Scientist: The target is a DUF192 domain-containing protein from Alcaligenaceae, with this sequence: MGGHPVQAEYAATPEALREGLMHRTALAADAGMLFELGEPDIHCFWMKNTLIPLSIAFIGRDGRIVDIQDMQPRSLEPHCPTAPATQALEMNQGWFARAGVRAGDRVTR

The starting nanobody, numbered sequentially along its chain, is: QLQLVESGGGLVQAGGSMRLSCAASRNIDGYAMGWHRQAPGKQRELVAKILGSIIYYADSVKGRFTISRDNTKNTVYLQMNSLKVEDTAVYYCAAQTLNGDETYWGQGTQVTVSS

Backbone model:
């Protein structure tokens, strides 16, 4: 991710996708969660039951970031990508900015 | 279980208009509601999506299609104007939960645009 390694948990089952990072009280500085969302779609997220501030990067079928949004703890405000995405990566809020990662950047494994 | 039933499809001449309806079996507040379509021999594609004030349209339909919803009737609409032969497809209503990969699909309604 922009030359910065990420320690991501994977969420691919319905249960893991629904849970996400809910109830976590902390994440290590480079830890996050990668969501496998399937087909390209406007997959919306919220911070219900999520206790720490996060940022989300939506990733399109081409492996490039569609957009990045900051999300507030416990908020029910929906966060939707501006174009279809197949994956999403949640990190501590501010991580993408500090790493110099922005929309259009390619996500490499 | 959320059930979705589409209606309003049929045959229409190019340049015409048609309105699709999608009736849900219960409250659709909190779901991202959408329309997808599948033309013969093609993959299903997202056409439009609505969640609260957030609205998305595929480039191929921007300016011609309008998605809306009426939460008091648990119904989502797709107003299709300036129809083209290329819009011919089965149109599916979909409801998606936030943070999840649960997607509920209707059975689809055929739209055929003749020149």
């Amino acid at each position: 991710m922009g030359g910065h390694p990420v320690q991501a948990e994977y969420a691919a089952t319905p249960e893991a996708l629904r849970e996400g990072l809910m109830h976590r009280t902390a994440l290590a500085a480079d830890a996050g969660m990668l969501f496998e969302l399937g087909e390209p779609d406007i997959h919306c997220f919220w911070m219900k039951n999520t206790l720490i501030p996060l940022s989300i990067a939506f990733i399109g079928r081409d492996g490039r970031i569609v957009d990045i949004q900051d999300m507030q703890p416990r908020s029910l405000e929906p966060h939707c990508p501006t174009a279809p995405a197949t994956q999403a990566l949640e990190m501590n809020q501010g991580w993408f900015a500090r790493a110099g990662v922005r929309a259009g950047d390619r996500v490499t494994r | 279980q959320l059930q979705l039933v589409e209606s309003g499809g049929g045959l229409v001449q190019a340049g015409g208009s048609m309105r699709l309806s999608c009736a849900a079996s219960r409250n659709i507040d909190g779901y991202a509601m959408g329309w997808h379509r599948q033309a013969p021999g093609k993959q299903r594609e997202l056409v439009a999506k609505i969640l609260g004030s957030i609205i998305y349209y595929a480039d191929s339909v921007k300016g011609r299609f309008t998605i809306s919803r009426d939460n008091t009737k648990n119904t989502v609409y797709l107003q299709m104007n300036s129809l083209k032969v290329e819009d011919t497809a089965v149109y599916y209503c979909a409801a998606q939960t936030l943070n999840g990969d649960e997607t509920y699909w209707g059975q689809g309604t055929q739209v055929t645009v003749s020149s």

Every structure and binding outcome here comes from prediction, and none from measurement.

Where does the binder's T103I mutant land relative to the starting sequence?

Colleague: On par in predicted binding, so the start remains the parent sequence. T103, in CDR3, has no steady contact with the target, and isoleucine only grazes target D41.

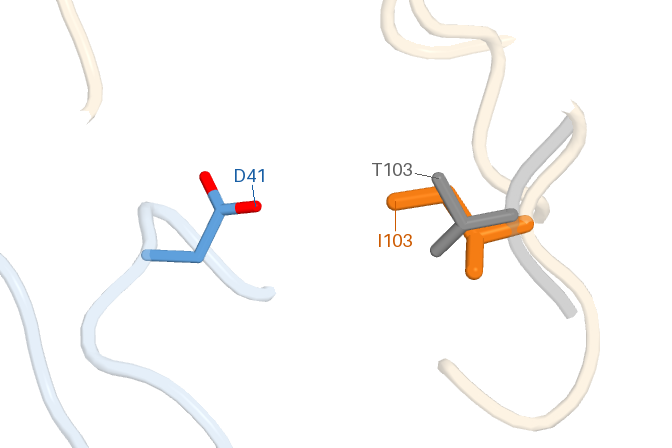
T103I near target D41, with the old side chain in gray, the new one in orange and the target in blue. Dashes in these pictures mark polar contacts in a single prediction; some don't hold up in repeat predictions, and the text doesn't count them.

Scientist: What happens to binding with L51F?

Colleague: Predicted binding decreases, so leucine stays. Either side chain at this CDR2 position rests against target C44 and P78. The rigid ring may fit less comfortably, but the contacts alone don't explain the drop.

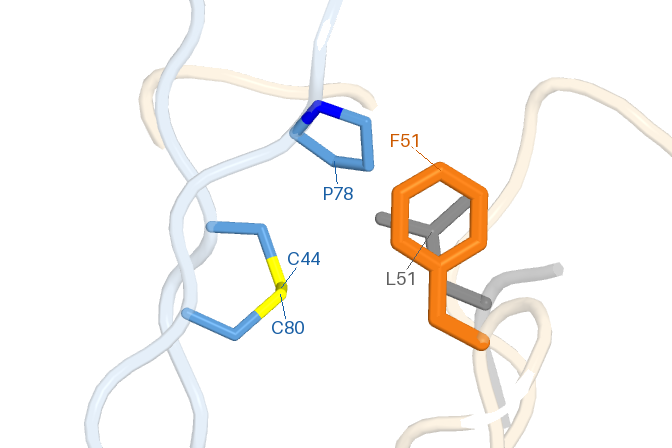
L51F with target C44, P78 and C80.

Scientist: Would the N99I mutant lose its grip on the target?

Colleague: Yes, its predicted grip loosens greatly, and it is dropped. N99, in CDR3, forms a backbone-to-backbone hydrogen bond with target C44, lies against target F45 and hydrogen-bonds to the backbone of target W46. The mutant cannot be placed reliably on the target. Isoleucine has no side-chain amide to donate a hydrogen bond, and its branching close to the main chain may also disturb the backbone pairing.

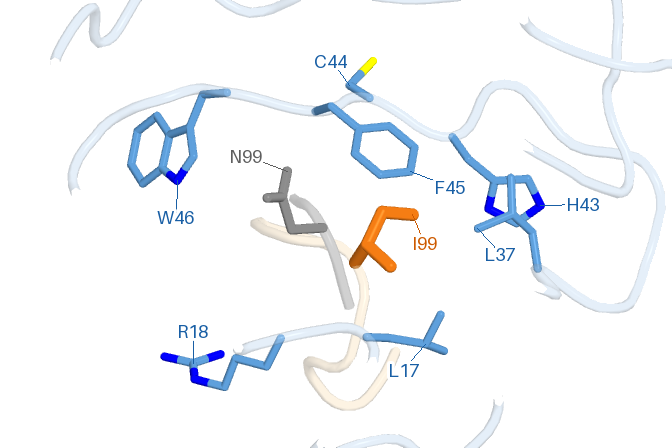
N99I with target residues including C44, F45 and W46.

Scientist: Does Y56W make this a weaker binder?

Colleague: Not weaker, just about equivalent in the prediction, and tyrosine stays. Both rings at this CDR2 position sit against target I42 and P84, so the larger one seems to add little.

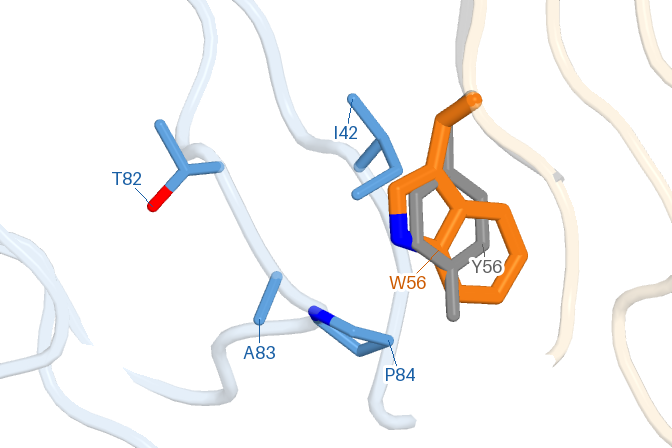
Y56W with target I42, T82, A83 and P84.

Scientist: True or false: L98G together with D101R strengthens binding.

Colleague: False; predicted binding gets far weaker, and neither mutation is kept. In the parent's CDR3, L98 touches target C44, W46 and P78, while D101 touches P14 and L17 on a target helix. No dependable model of the mutant complex emerges. Glycine removes a hydrophobic side chain, and arginine may be repelled by target R18, but this pair cannot separate the two effects.

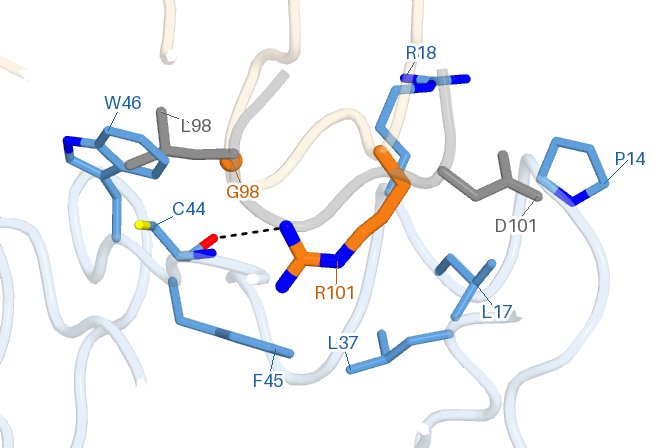
L98G and D101R with target residues including P14, L17, R18, C44 and W46.

Scientist: Where does A32F land relative to the parent sequence?

Colleague: Far below it in predicted binding, so alanine stays. A32, in CDR1, makes no steady target contact, and the mutant's placement is uncertain, so contacts give no explanation. Perhaps a bulky ring crowds the neighboring binder loops that do meet the target.

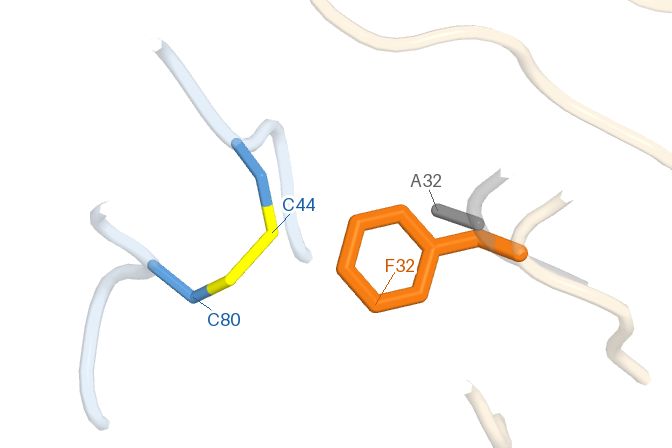
A32F with target C44 and C80.

Scientist: Suppose L98G and N99A go in together. What happens to binding?

Colleague: It is predicted to decrease, and the pair is discarded. G98 only brushes target C44 and W46. A99 keeps the backbone pairing with target C44 and the contact with F45, but loses the hydrogen bond to the W46 backbone.

Elsewhere, binder K49 gains a hydrogen bond to the backbone of target I42, and binder L51 reaches target W46. However, binder I54, Q96 and D101 lose their respective contacts with target P78, H43 and P14. Since this mutant still docks with G98, I suspect D101R contributes to the larger loss in the earlier pair.

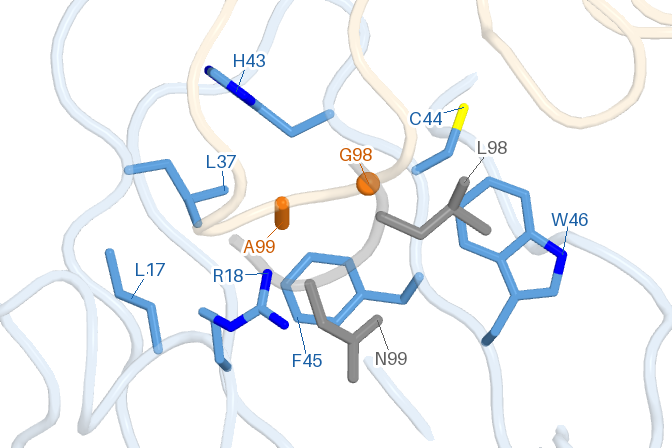
L98G and N99A with target residues including H43, C44, F45 and W46.

Scientist: Would a mutant with L98M and D101A lose its grip?

Colleague: No, its predicted grip tightens greatly, and it becomes the parent sequence. M98 keeps leucine's contacts with target C44, W46 and P78 and adds F45. Methionine is longer and unbranched, with a polarizable sulfur, which plausibly helps it settle against these aromatic residues.

A101 touches target L17 and R18, where aspartate touches P14 and L17, and binder N99 gains a hydrogen bond to the backbone of target L17. This mutant alone cannot tell us which mutation matters more.

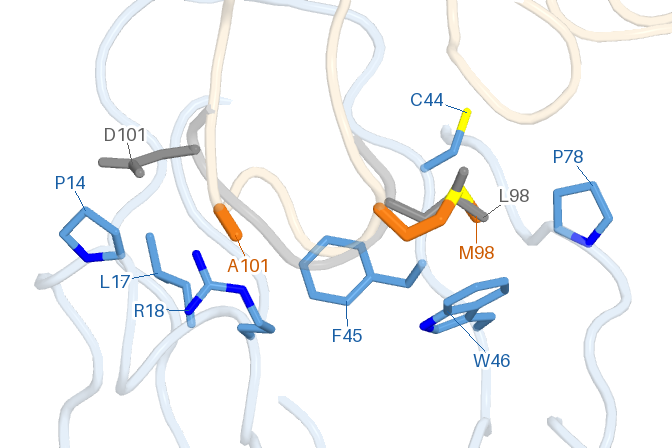
L98M and D101A with target P14, L17, R18, C44, F45, W46 and P78.

Scientist: I wonder whether G52R makes it a weaker binder.

Colleague: It is predicted to be about equivalent, so glycine stays. G52, in CDR2, has no steady partner on the target. Arginine hydrogen-bonds to the backbone of target L76 and leans on target P78, but the cost of ordering such a flexible side chain may cancel the benefit.

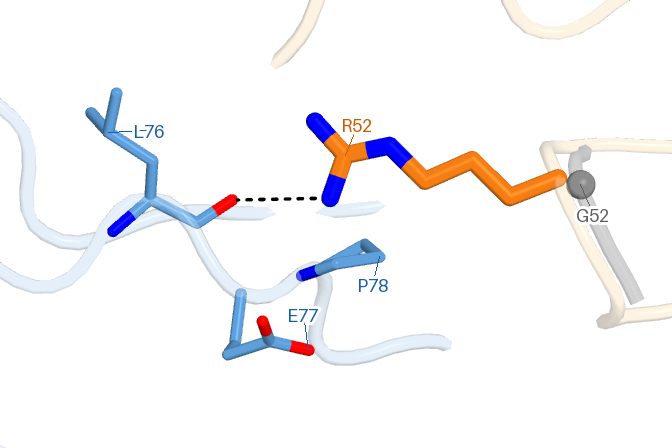
G52R with target L76, E77 and P78.

Scientist: True or false: M33V strengthens binding.

Colleague: False; computed binding is essentially unchanged, and the mutation is left out. Neither side chain at this CDR1 position steadily touches the target. Binder K49 picks up a hydrogen bond to the backbone of target I42, with no evident benefit.

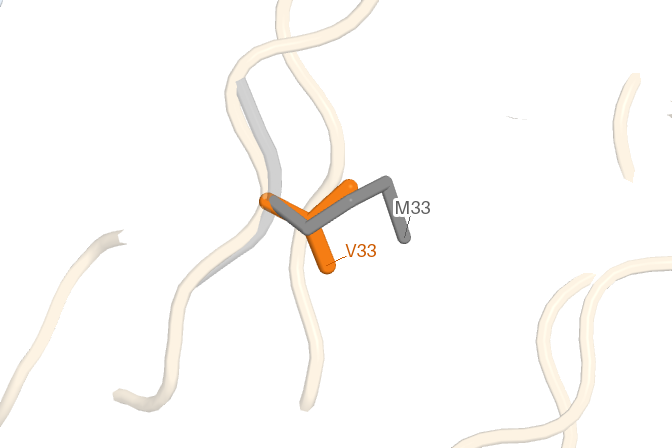
M33V, with no target residue close enough to be drawn.

Scientist: How does Q96T compare with the parent sequence?

Colleague: It lands above it in predicted binding, so Q96T joins L98M and D101A in the parent sequence. This CDR3 position gives up a hydrogen bond to target H43, and threonine only skims target D41 and I42.

The main gains are elsewhere: binder H36 hydrogen-bonds to target D41, binder Q43 hydrogen-bonds to target R61, and binder L46 meets target I42. Binder A101 loses its contact with target L17. The shorter side chain may let the nanobody's framework settle closer to the target.

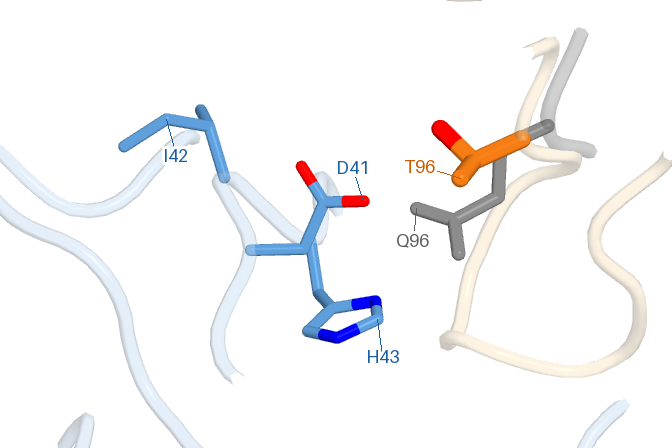
Q96T with target D41, I42 and H43.

Scientist: What happens if G52R goes into this parent sequence?

Colleague: Predicted binding stays put, and glycine is again retained. This time neither glycine nor arginine holds a steady target contact, which suggests that arginine's earlier contacts are incidental.

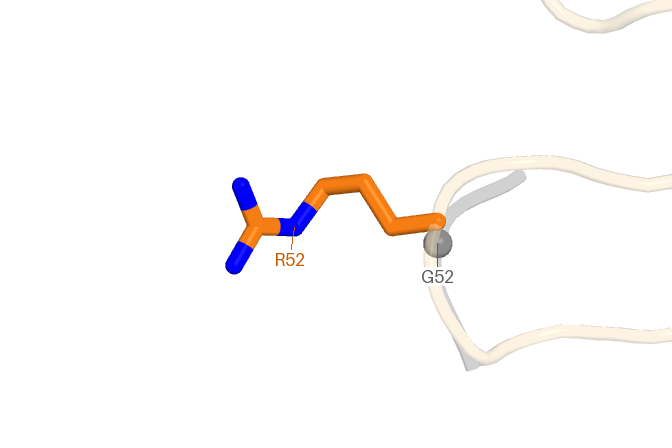
G52R, with no target residue near enough to be shown.

Scientist: With both Y56N and M98F, would the binder lose its grip?

Colleague: Yes, its modelled grip loosens sharply, and both are rejected. The parent's Y56 covers target I42 and P84, and its M98 fits against target C44, F45, W46 and P78. The mutant has no trustworthy docked arrangement. Small, polar asparagine may leave the first patch uncovered, and phenylalanine may be too rigid for the second. Either or both could be responsible.

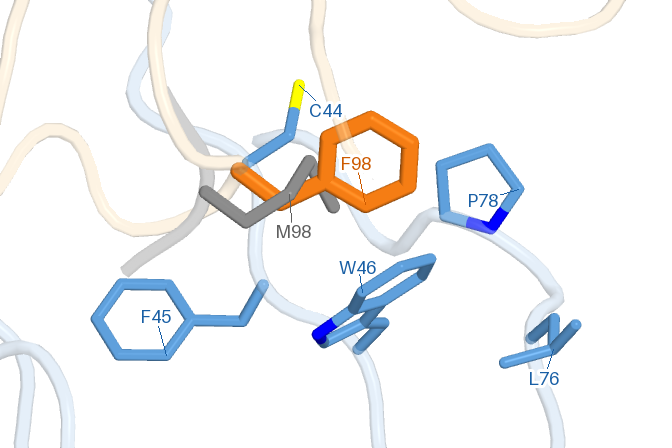
M98F with target C44, F45, W46, L76 and P78.

Scientist: Can you tell me whether M98N with N99I makes a weaker binder?

Colleague: Yes, a far weaker one by prediction, so the parent sequence stands. The mutant's position on the target is unresolved. Asparagine puts a short polar group in place of methionine's hydrophobic reach, while isoleucine replaces a residue that hydrogen-bonds to the target backbone at L17, C44 and W46. N99I is already very damaging alone in the starting sequence, so M98N's share is unknown.

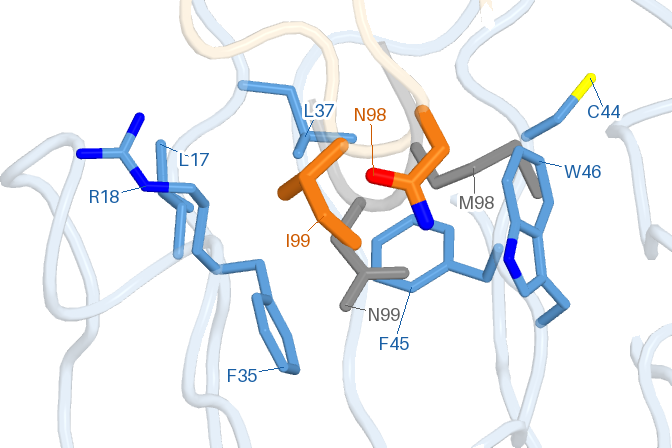
M98N and N99I with target residues including L17, C44, F45 and W46.

Scientist: True or false: K49H plus M98Y strengthens binding.

Colleague: False; binding is expected to be far weaker, and neither is carried forward. K49, in CDR2, forms a salt bridge with target D41 and lies against target I42. Histidine is shorter and mostly neutral, so it probably cannot keep that bridge, and tyrosine may be too bulky for methionine's place. The mutant yields no reliable complex, and neither mutation is tested alone.

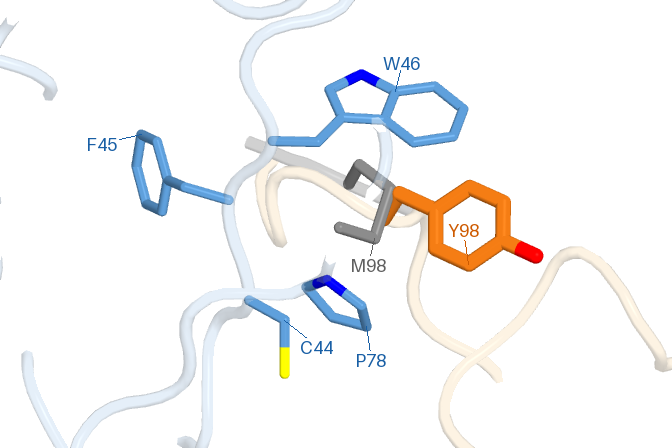
M98Y, with the mutant laid onto the parent's pose, beside target C44, F45, W46 and P78.

Scientist: Where does the reversion M98L land relative to the parent sequence?

Colleague: Far below it in predicted binding, so methionine stays. Leucine touches the same target residues here, C44, F45, W46 and P78, but binder N99 loses its hydrogen bond to the backbone of target L17.

This isolates position 98: with T96 and A101 held constant, methionine matters a great deal. The L17 bond also appears when M98 first arrives, so methionine may help seat the loop for its neighbor. Whether D101A helps on its own remains open.

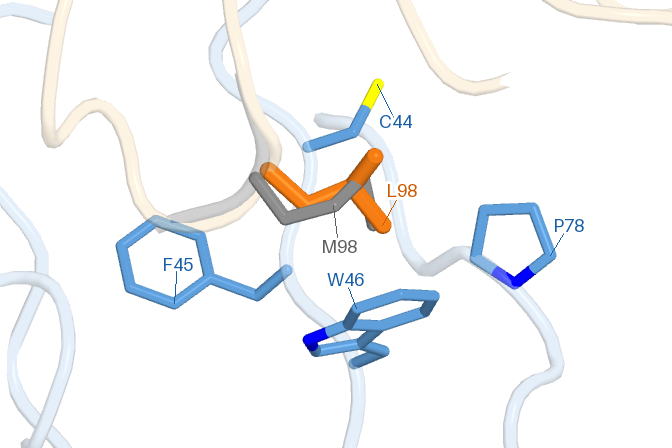
M98L with target C44, F45, W46 and P78.

Scientist: What does T103I do to binding in the current parent sequence?

Colleague: Computed binding stays about the same, and threonine is kept. As before, threonine has no steady target contact and isoleucine just reaches target D41, whose charged side chain offers little to a hydrophobic one.

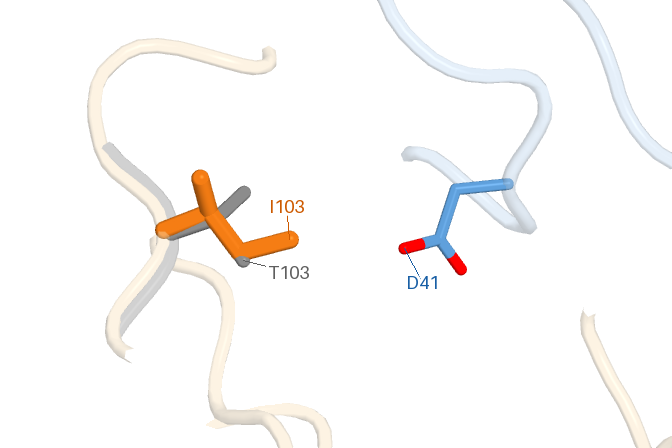
T103I beside target D41.

Scientist: Would L51F loosen the grip now?

Colleague: No, the predicted grip stays about the same, and leucine remains. Both residues again meet target C44 and P78. The same mutation is unfavorable in the starting sequence, so its cost seems to depend on the rest of the binder, in a way these contacts don't reveal.

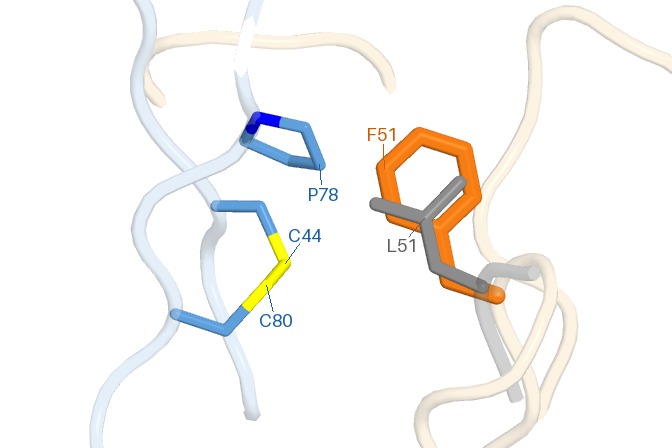
L51F beside target C44, P78 and C80.

Scientist: Does N99Q make this a weaker binder?

Colleague: Not weaker; stronger, in fact, according to the prediction, and it enters the parent sequence. Q99 keeps the backbone pairing with target C44, the hydrogen bond to the backbone of target L17 and the contact with target F45. It trades the hydrogen bond to target W46's backbone for packing against that residue. Glutamine retains the amide that alanine and isoleucine lack, and its extra methylene may fill the space better.

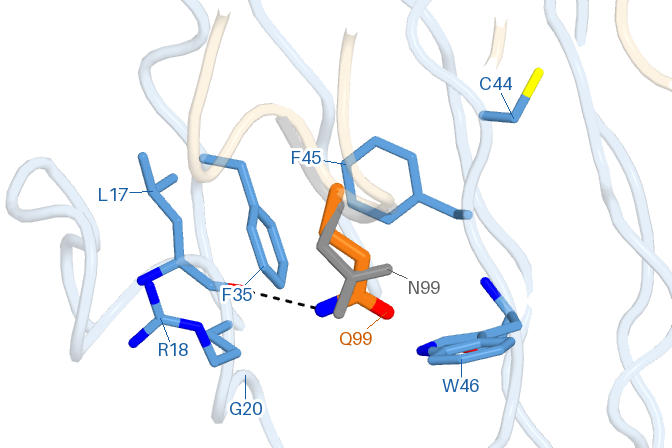
N99Q with target residues including L17, C44, F45 and W46.

Scientist: Which design is best overall?

Colleague: The one carrying Q96T, L98M, N99Q and D101A. It is predicted to bind far better than the start, with a confidently modelled interface. Its sequence is: QLQLVESGGGLVQAGGSMRLSCAASRNIDGYAMGWHRQAPGKQRELVAKILGSIIYYADSVKGRFTISRDNTKNTVYLQMNSLKVEDTAVYYCAATTMQGAETYWGQGTQVTVSS

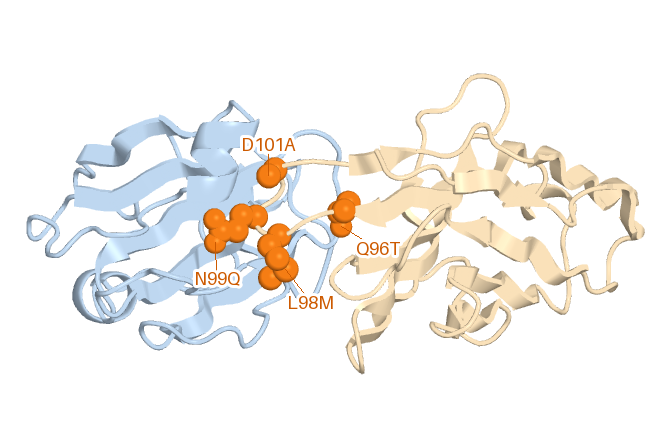
The whole final complex, with the target in pale blue, the binder in pale orange and the side chains that differ from the start as orange spheres.

Scientist: What does this target want from a binder?

Colleague: The predictions favor a CDR3 fitted closely against target C44, F45 and W46. That means flexible, hydrophobic methionine at binder position 98 and an amide at 99, preferably glutamine, with hydrogen bonds to the target backbone at C44 and L17. They also favor threonine over glutamine at 96, and accommodate alanine at 101 beside target R18.

Around that center, the models place binder L51, I54 and Y56 over a largely nonpolar target surface made of I42, C44, P78, C80 and P84. Enlarging 51 or 56 brings no predicted gain. Complementary charges complete the interface, with binder R44, K49 and E102 forming salt bridges to target E39, D41 and R18, respectively.

The predictions argue against phenylalanine at binder position 32, leucine at 98 and isoleucine at 99. Glycine, asparagine or an aromatic ring at 98 also looks unfavorable, as do K49H, Y56N, N99A and D101R, though that evidence comes only from double mutants. The mutations tried at 33, 52 and 103 make little difference, so the predictions favor refining the fit at 96, 98 and 99 over adding contacts at the edges.